A binder at this site has to solve several chemical problems with one surface. A target strand offers backbone groups that need hydrogen-bond partners, a hydrophobic patch runs from that strand to a short helix bearing tryptophans, and arginines line one side. The target is an arthropod sorbitol dehydrogenase, and the binder is a 69-residue minibinder. All structures and binding outcomes described here come from computation, and none has been measured.

Target sequence: MAEDNITAVLYKAQDMRLEQRPIPSPGTGEVLIRIRSVGICGSDVHYWWKGRTGRFVVEAPIVLGHESSGEIVQCGPGVKHLKPGDRVAIEPGVPCRTCEHCKIGRYNICTDVQFCATPPVDGTLTRYYIHPADFCFK

Starting design: GARPYYEVVFEFRTGDGKPGYIEVYIPEDPDDIDEYSMHLIWDDLEDNPEDLLAALLEGFEIIREAMEQ

This is the structural model for those sequences.
């Protein structure tokens, strides 16, 4: 069903709820993953406990969890190296591809990286998750 | 792995006939704040896995209490 995506959402410090969300569809270069494991670290615990970790503050509902794995269930257009049924580890940091470092191919020092479960970027504590195929590894 | 830690493992019901598991890792050195973690593992989740929220909250509380020691 299109709304069979049970998700654990942190609304504010200590206010975590389960809610159903739509199952997302993968766009170009993306994959839909059925999550099988989720890592929660001290920063995630501080988001839950204090509503913040360092400079990052929970100002809107967010999904926690990173260091995750799962099974590919659908590939978006242009994905050639992965297929449904593949088991993958998910790289939580996705470079922006538009900063000066990314433009010259130095993705590892991207200043605008999107990282799972860092406000406002949702993490992986969900049944189904969308990720760029290039950052999923068999 | 090279650092010593305490591990607490418990299970929760996912609704698919198999349990999900939570593994909580607490470093022996309380100043190793980056080594507190938990890992959740399951085969699939049911549409309304009520035990998941309770298990998550229990894991969070275990880590919070350990960090306060």
């Amino acid at each position: 069903m299109a709304e069979d995506n049970i998700t654990a959402v942190l609304y504010k410090a200590q206010d975590m709820r389960l809610e159903q969300r739509p199952i997302p569809s993968p766009g170009t270069g993306e994959v839909l993953i059925r999550i099988r494991s989720v890592g929660i670290c001290g920063s995630d615990v501080h988001y839950w406990w204090k509503g913040r970790t360092g400079r990052f503050v929970v100002e809107a509902p967010i999904v926690l969890g990173h260091e995750s794995s799962g099974e590919i269930v659908q590939c978006g257009p242009g994905v050639k190296h992965l297929k449904p049924g593949d088991r993958v580890a998910i790289e939580p940091g996705v470079p922006c591809r538009t900063c000066e470092h990314c433009k010259i191919g130095r993705y590892n020092i991207c200043t605008d990286v999107q990282f799972c479960a860092t406000p406002p970027v949702d993490g992986t504590l969900t049944r189904y998750y969308i990720h760029p195929a290039d950052f999923c590894f068999k | 792995g090279a650092r010593p830690y305490y591990e607490v493992v418990f299970e929760f019901r996912t609704g698919d006939g198999k349990p999900g598991y939570i593994e909580v890792y607490i470093p022996e050195d309380p100043d190793d704040i980056d080594e507190y973690s938990m890992h959740l593992i399951w085969d699939d989740l049911e549409d309304n896995p009520e035990d998941l929220l309770a298990a998550l909250l229990e894991g969070f509380e275990i880590i919070r209490e350990a960090m306060e020691q």

In the starting design, the binder's third strand pairs with the target strand, M38 with target I40 and L40 with target V38. The following loop places W42 against target I35, R36 and V38, and carries acidic residues toward target R127. The binder's helix then crosses target L18, M16, L125, V45, W48 and W49. Each candidate is built on the current lead and compared with it, beginning with this design.

The candidate D43E/R64E/M67S is predicted to bind more weakly, so the starting design stays. In the binder's loop, E43 keeps the backbone hydrogen bond to target R36. On the helix, R64 lies against both target W48 and W49, whereas E64 hydrogen-bonds to and rests on W49 alone. S67 also turns to W49, leaving the target H46 that methionine covers. Shorter, polar side chains may cover this aromatic surface less well, though the three changes cannot be separated.

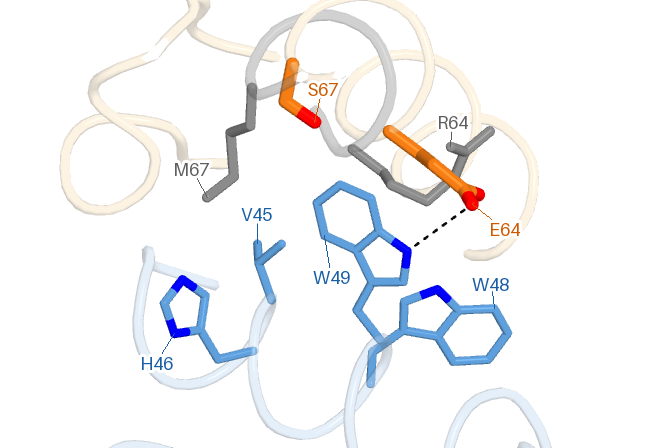
R64E/M67S beside target V45, H46, W48 and W49, with old side chains in gray, new ones in orange and target residues in blue. Throughout, dashed lines are the polar contacts of just the one model drawn; the text counts only contacts that most of the models share.

With M38F/I41D/F60M, the binder is predicted to bind more tightly, and this becomes the current lead. F38 preserves the backbone pairing and packing with target I40, while position 41 only grazes target R36 and S37 in either form. M60 touches target M16, I40, V45 and W48 as phenylalanine does, but no longer reaches target L64. Binder I33 and D34 gain hydrogen bonds to target G42 and S43. A flexible methionine may let the binder settle more closely, but no single change can be credited.

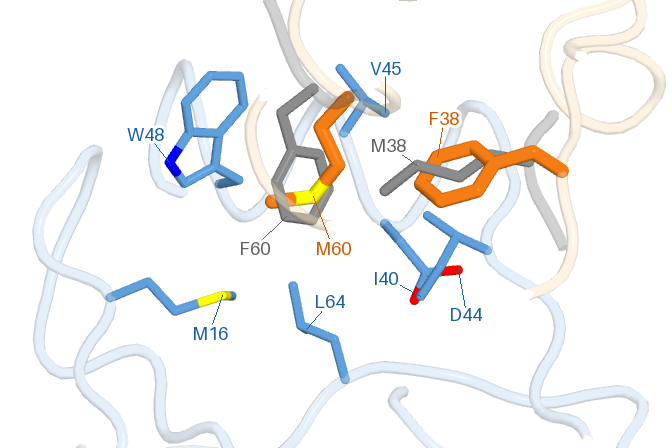
F60M and M38F with target M16, I40, V45, W48 and L64.

W42K leaves predicted binding about the same, and the current lead is kept. The tryptophan in this loop touches a broad set of target residues, including I6, I35, V38, L125 and R127. Lysine packs only against target I35 and R36, yet retains the hydrogen bonds to the backbones of R36 and T126. Those bonds and lysine's long aliphatic stem may be enough to stand in for the ring.

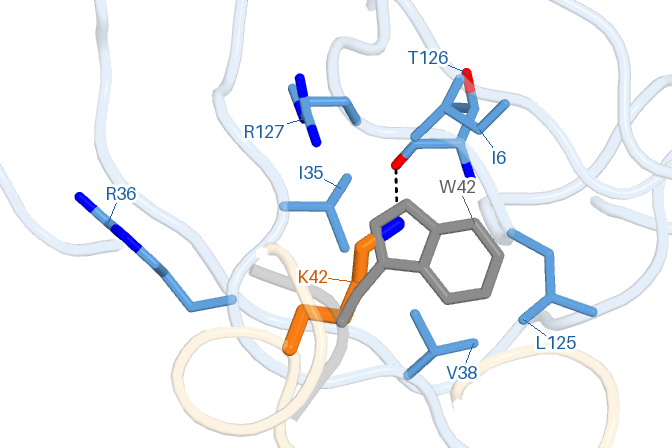
W42K among target I6, I35, R36, V38, L125, T126 and R127.

Predicted binding is also essentially unchanged by H39T, which is not adopted. The binder's histidine rests on target V38 and G39 from the paired strand, and the smaller threonine only brushes them. That side-chain packing seems to contribute little.

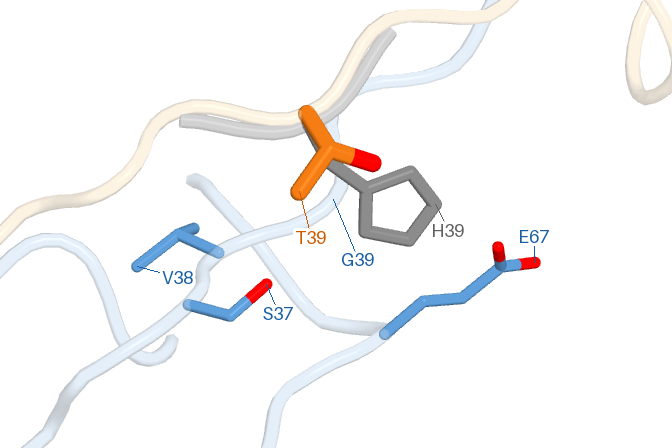
H39T next to target S37, V38, G39 and E67.

E46Y/L57V/E61I is predicted to bind about as tightly as the current lead, which stays. Tyrosine trades the salt bridges from binder E46 to target R34 and R127 for a hydrogen bond to R127 and added packing on target I6. On the helix, V57 largely withdraws from target W48 while I61 moves onto it. These exchanges may offset one another, or each may matter little.

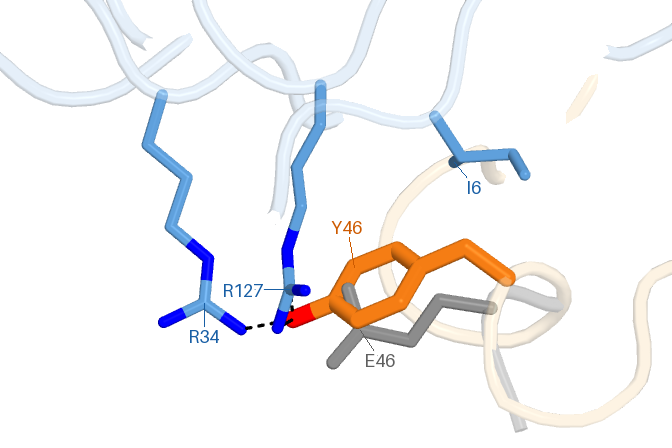
E46Y with target I6, R34 and R127.

The combination F38V/M60N/R64E is predicted to diminish binding sharply and is dropped. The model finds no reliable placement for this binder, so there are no new contacts to read. In the current lead, F38 and M60 both cover target I40, and R64 lies on the target tryptophans. Shrinking the first, putting an amide in the hydrophobic patch and reversing the charge of the third could each contribute.

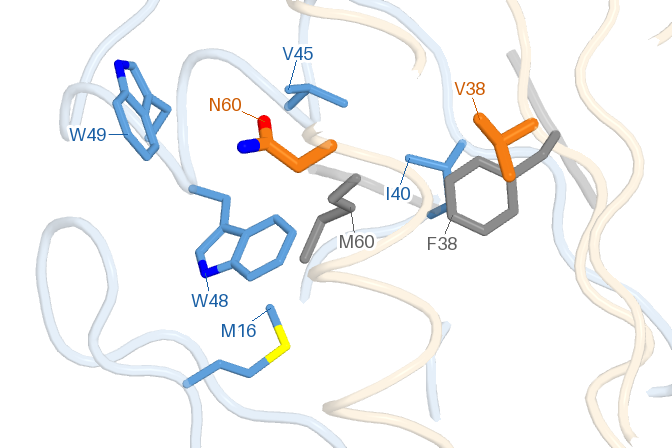
M60N and F38V with target M16, I40, V45, W48 and W49.

For F38M/E46D, the prediction shows no real change in binding, and the current lead stands. Methionine at binder position 38 makes the same backbone pairing and packing with target I40 as phenylalanine, suggesting that the ring is optional. The shorter D46 loses the salt bridges to target R34 and R127. As with the tyrosine candidate, those bridges appear dispensable.

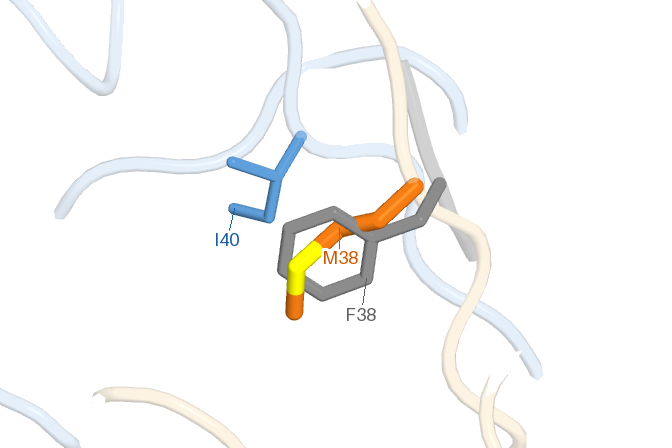
F38M beside target I40.

L56F is predicted to diminish binding and is set aside. Leucine on the binder's helix sits among target M16, I40 and L125, and phenylalanine touches the same residues. Nearby, binder L52 loses its contact with target L18. The ring may be too bulky or too rigid for this hollow, disturbing the neighboring turn of the helix.

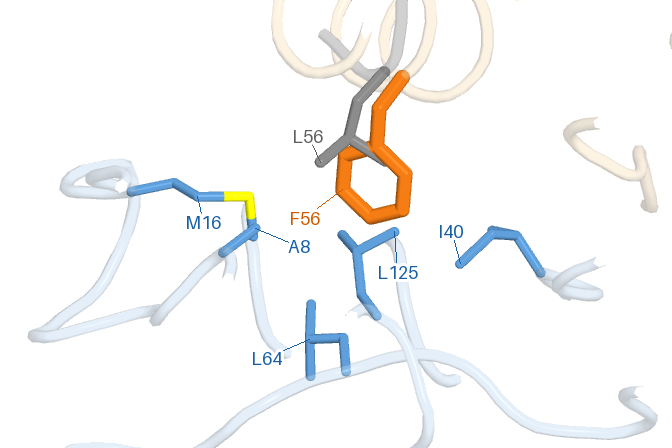
L56F among target A8, M16, I40, L64 and L125.

A binder carrying F38M/L40Y/E68M is predicted to bind much more weakly, so the current lead remains. Binder positions 38 and 40 keep their backbone pairing, and position 68 is at the fringe before and after. However, binder L56 comes off target I40, and binder I33 loses its backbone bond to target G42. Since F38M is tolerated in an earlier candidate, suspicion falls on the large, polar-tipped Y40, although it is not tested alone.

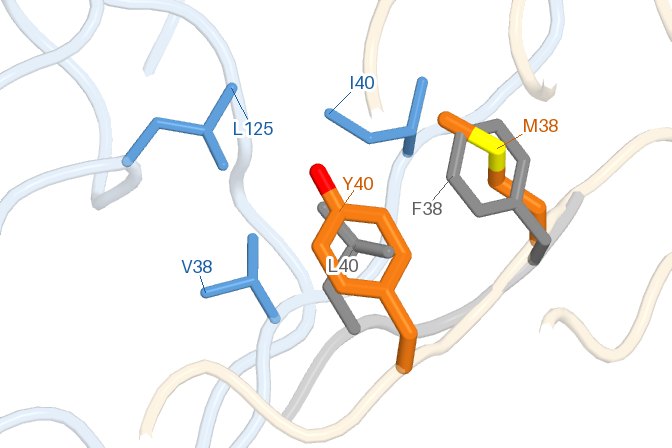
L40Y and F38M with target V38, I40 and L125.

E61Y makes no appreciable difference to predicted binding and is not carried forward. Glutamate at this helix position hardly reaches target W48, whereas tyrosine packs against it. An added aromatic contact at the rim of the site evidently need not improve a design.

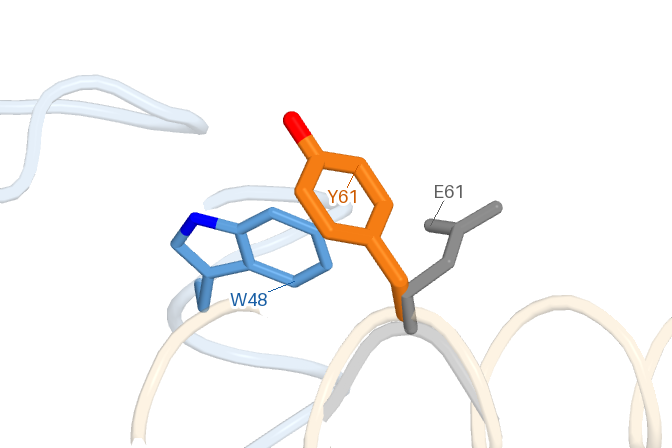
E61Y beside target W48.

G20V/R64K is predicted to boost binding and becomes the current lead. Position 20, in the binder's second strand, has no consistent target contact with either residue. K64 lies on target W48 and W49 as arginine does, preserving a positive charge and a long stem beside the rings. Elsewhere, binder D43 gains a salt bridge to target R36, and binder P49 meets target I6. Valine favors strands far more than glycine and may steady the fold, but the direct contacts do not show which change helps.

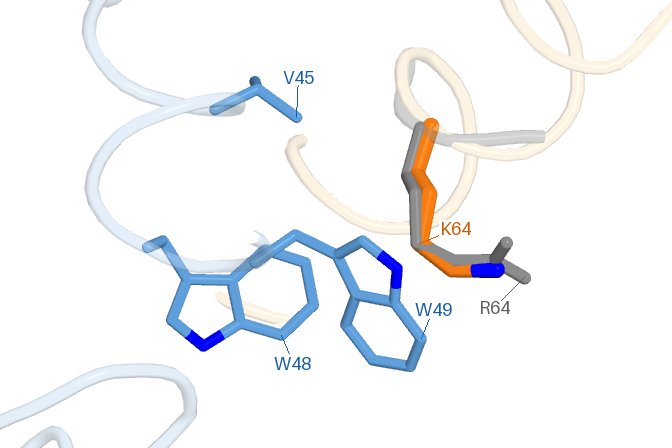
R64K with target V45, W48 and W49.

L40G/E61Q is predicted to diminish binding greatly and is discarded. Binder L40 pairs through its backbone with target V38, and with glycine that hydrogen bond disappears. Neighboring binder residues H39 and W42 lose packing too. Position 61 stays marginal to target W48 and has accepted other residues, so the likelier cause is glycine, which removes a hydrophobic side chain and may loosen the strand.

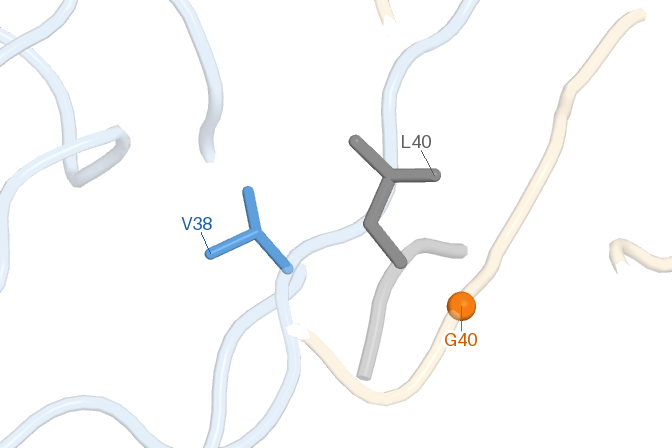
L40G opposite target V38.

With H39F, predicted binding holds roughly level, and the current lead is retained. Histidine here packs on target V38 and G39 and hydrogen-bonds to the backbone of target E67. Phenylalanine cannot make that bond and instead rests on G39 and E67. Together with the threonine result, this suggests a permissive position within the binder's paired strand.

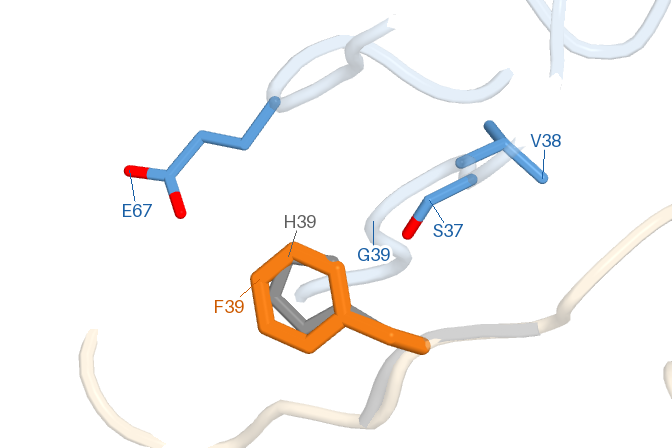
H39F next to target S37, V38, G39 and E67.

The single change Y6R is predicted to make the binder bind more tightly, and it is carried forward as the current lead. Neither residue at this position in the binder's first strand makes a lasting target contact. The differences appear elsewhere: binder D47 gains a salt bridge to target R34 and a backbone hydrogen bond to target R127, and binder P49 packs on target L18. The effect is presumably indirect, perhaps through the binder's fold or charge balance, and the contacts do not reveal its route.

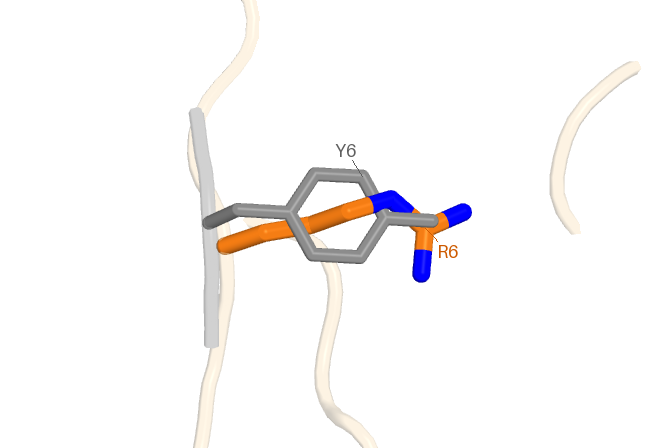
Y6R, with no target residue close enough to be drawn.

L56W yields a candidate predicted to bind more weakly, leaving the current lead in place. Tryptophan keeps leucine's contacts with target M16, I40 and L125 and extends to target L64 and G65, while binder H39 loses its packing on target V38. As with phenylalanine, the likely problem is crowding. Touching more of the target does not mean fitting it better.

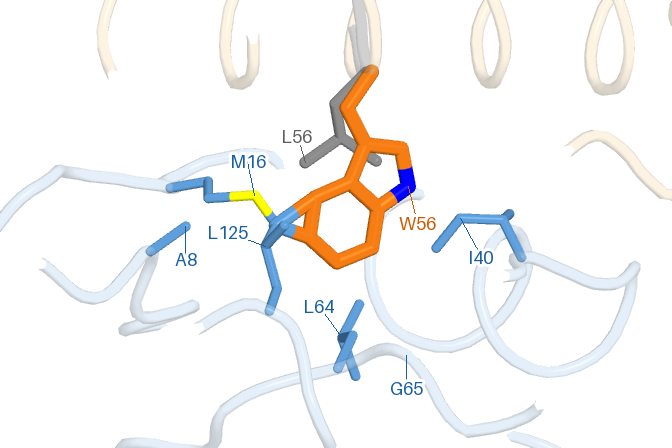
L56W among target A8, M16, I40, L64, G65 and L125.

Together, L53R/L56H are predicted to diminish binding severely, and neither is kept. Both binder leucines pack on target M16, and both replacements give up that packing. R53 hydrogen-bonds to the M16 backbone and still touches target L18, while H56 retains target I40 and L125. Binder D47 also loses its links to target R34 and R127. Burying polar groups in this hydrophobic patch probably costs more than the new hydrogen bond repays.

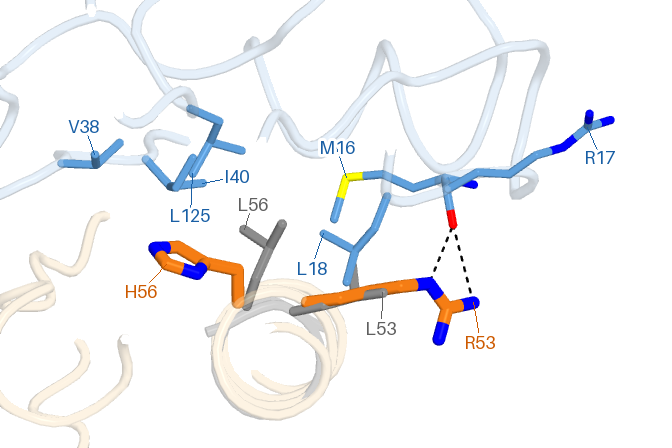
L56H and L53R with target M16, L18, I40 and L125.

I33H/W42D is predicted to bind more weakly than the current lead and is not taken up. H33 reproduces isoleucine's backbone bond to target G42 and its packing on target H46. D42 forms salt bridges with target R34 and R36, but abandons tryptophan's packing on target I35 and R127, and binder D43 loses its own bridge to R36. Because lysine is tolerated at position 42, any fault there may lie in aspartate's short, acidic side chain more than in losing the ring. H33 may share the blame.

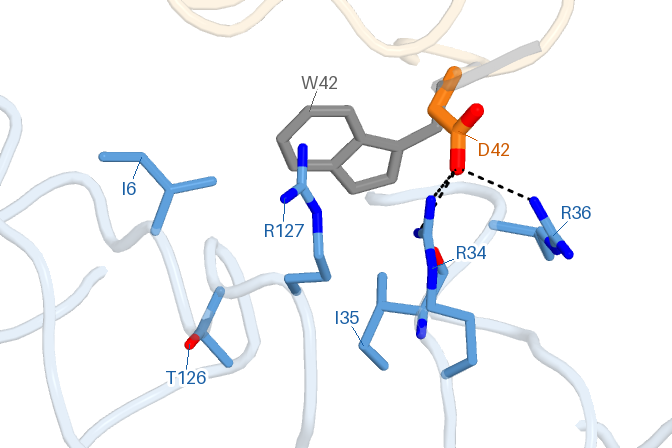
W42D with target R34, I35, R36 and R127.

The pair E61K/I63V is predicted to diminish binding, so the current lead holds. Binder K61 is as peripheral to target W48 as glutamate, and V63 still touches target V45 with one carbon fewer. Farther away, binder D47 loses its bonds to target R34 and R127, and binder P49 leaves target L18. Thinner packing or the charge reversal could shift the helix, but the local contacts do not settle the cause.

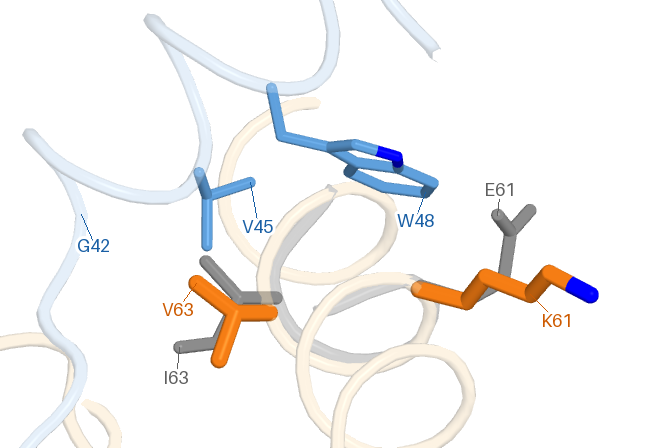
I63V and E61K with target G42, V45 and W48.

The best design overall carries Y6R/G20V/M38F/I41D/F60M/R64K. It is predicted to bind much more tightly than the starting design, with a confidently modelled interface.

Final design: GARPYREVVFEFRTGDGKPVYIEVYIPEDPDDIDEYSFHLDWDDLEDNPEDLLAALLEGMEIIKEAMEQ

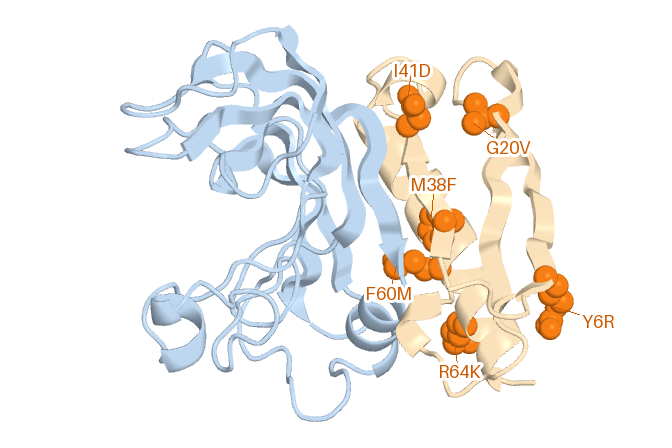
The whole final complex, with the target in pale blue, the binder in pale orange and side chains that differ from the start as orange spheres.

For this target, the predictions favor a binder strand paired with target V38 and I40, extended by backbone bonds to target R36 and G42. Binder position 38 suits phenylalanine or methionine, and position 40 is best left as leucine, since candidates with glycine or tyrosine there fare very poorly. On the binder's helix, they favor aliphatic side chains over target M16, L18, I40, L125 and V45: leucine at 53 and 56, methionine at 60 and isoleucine at 63. The clearest warning is against large rings at 56, and combinations that put polar residues at 53, 56 or 60 also do badly.

Beside target W48 and W49, the predictions favor a long, positive side chain at binder position 64, although glutamate is only tested there alongside other changes. The best design meets target R36 and R34 with binder D43 and D47, while position 42 accepts tryptophan or lysine and aspartate there is suspect. Binder positions 39, 46 and 61 tolerate several residues, with no predicted gain from added packing. Away from the interface, the predictions favor arginine at binder position 6 and, less certainly, valine at 20, so the strands that support the binding face deserve attention too.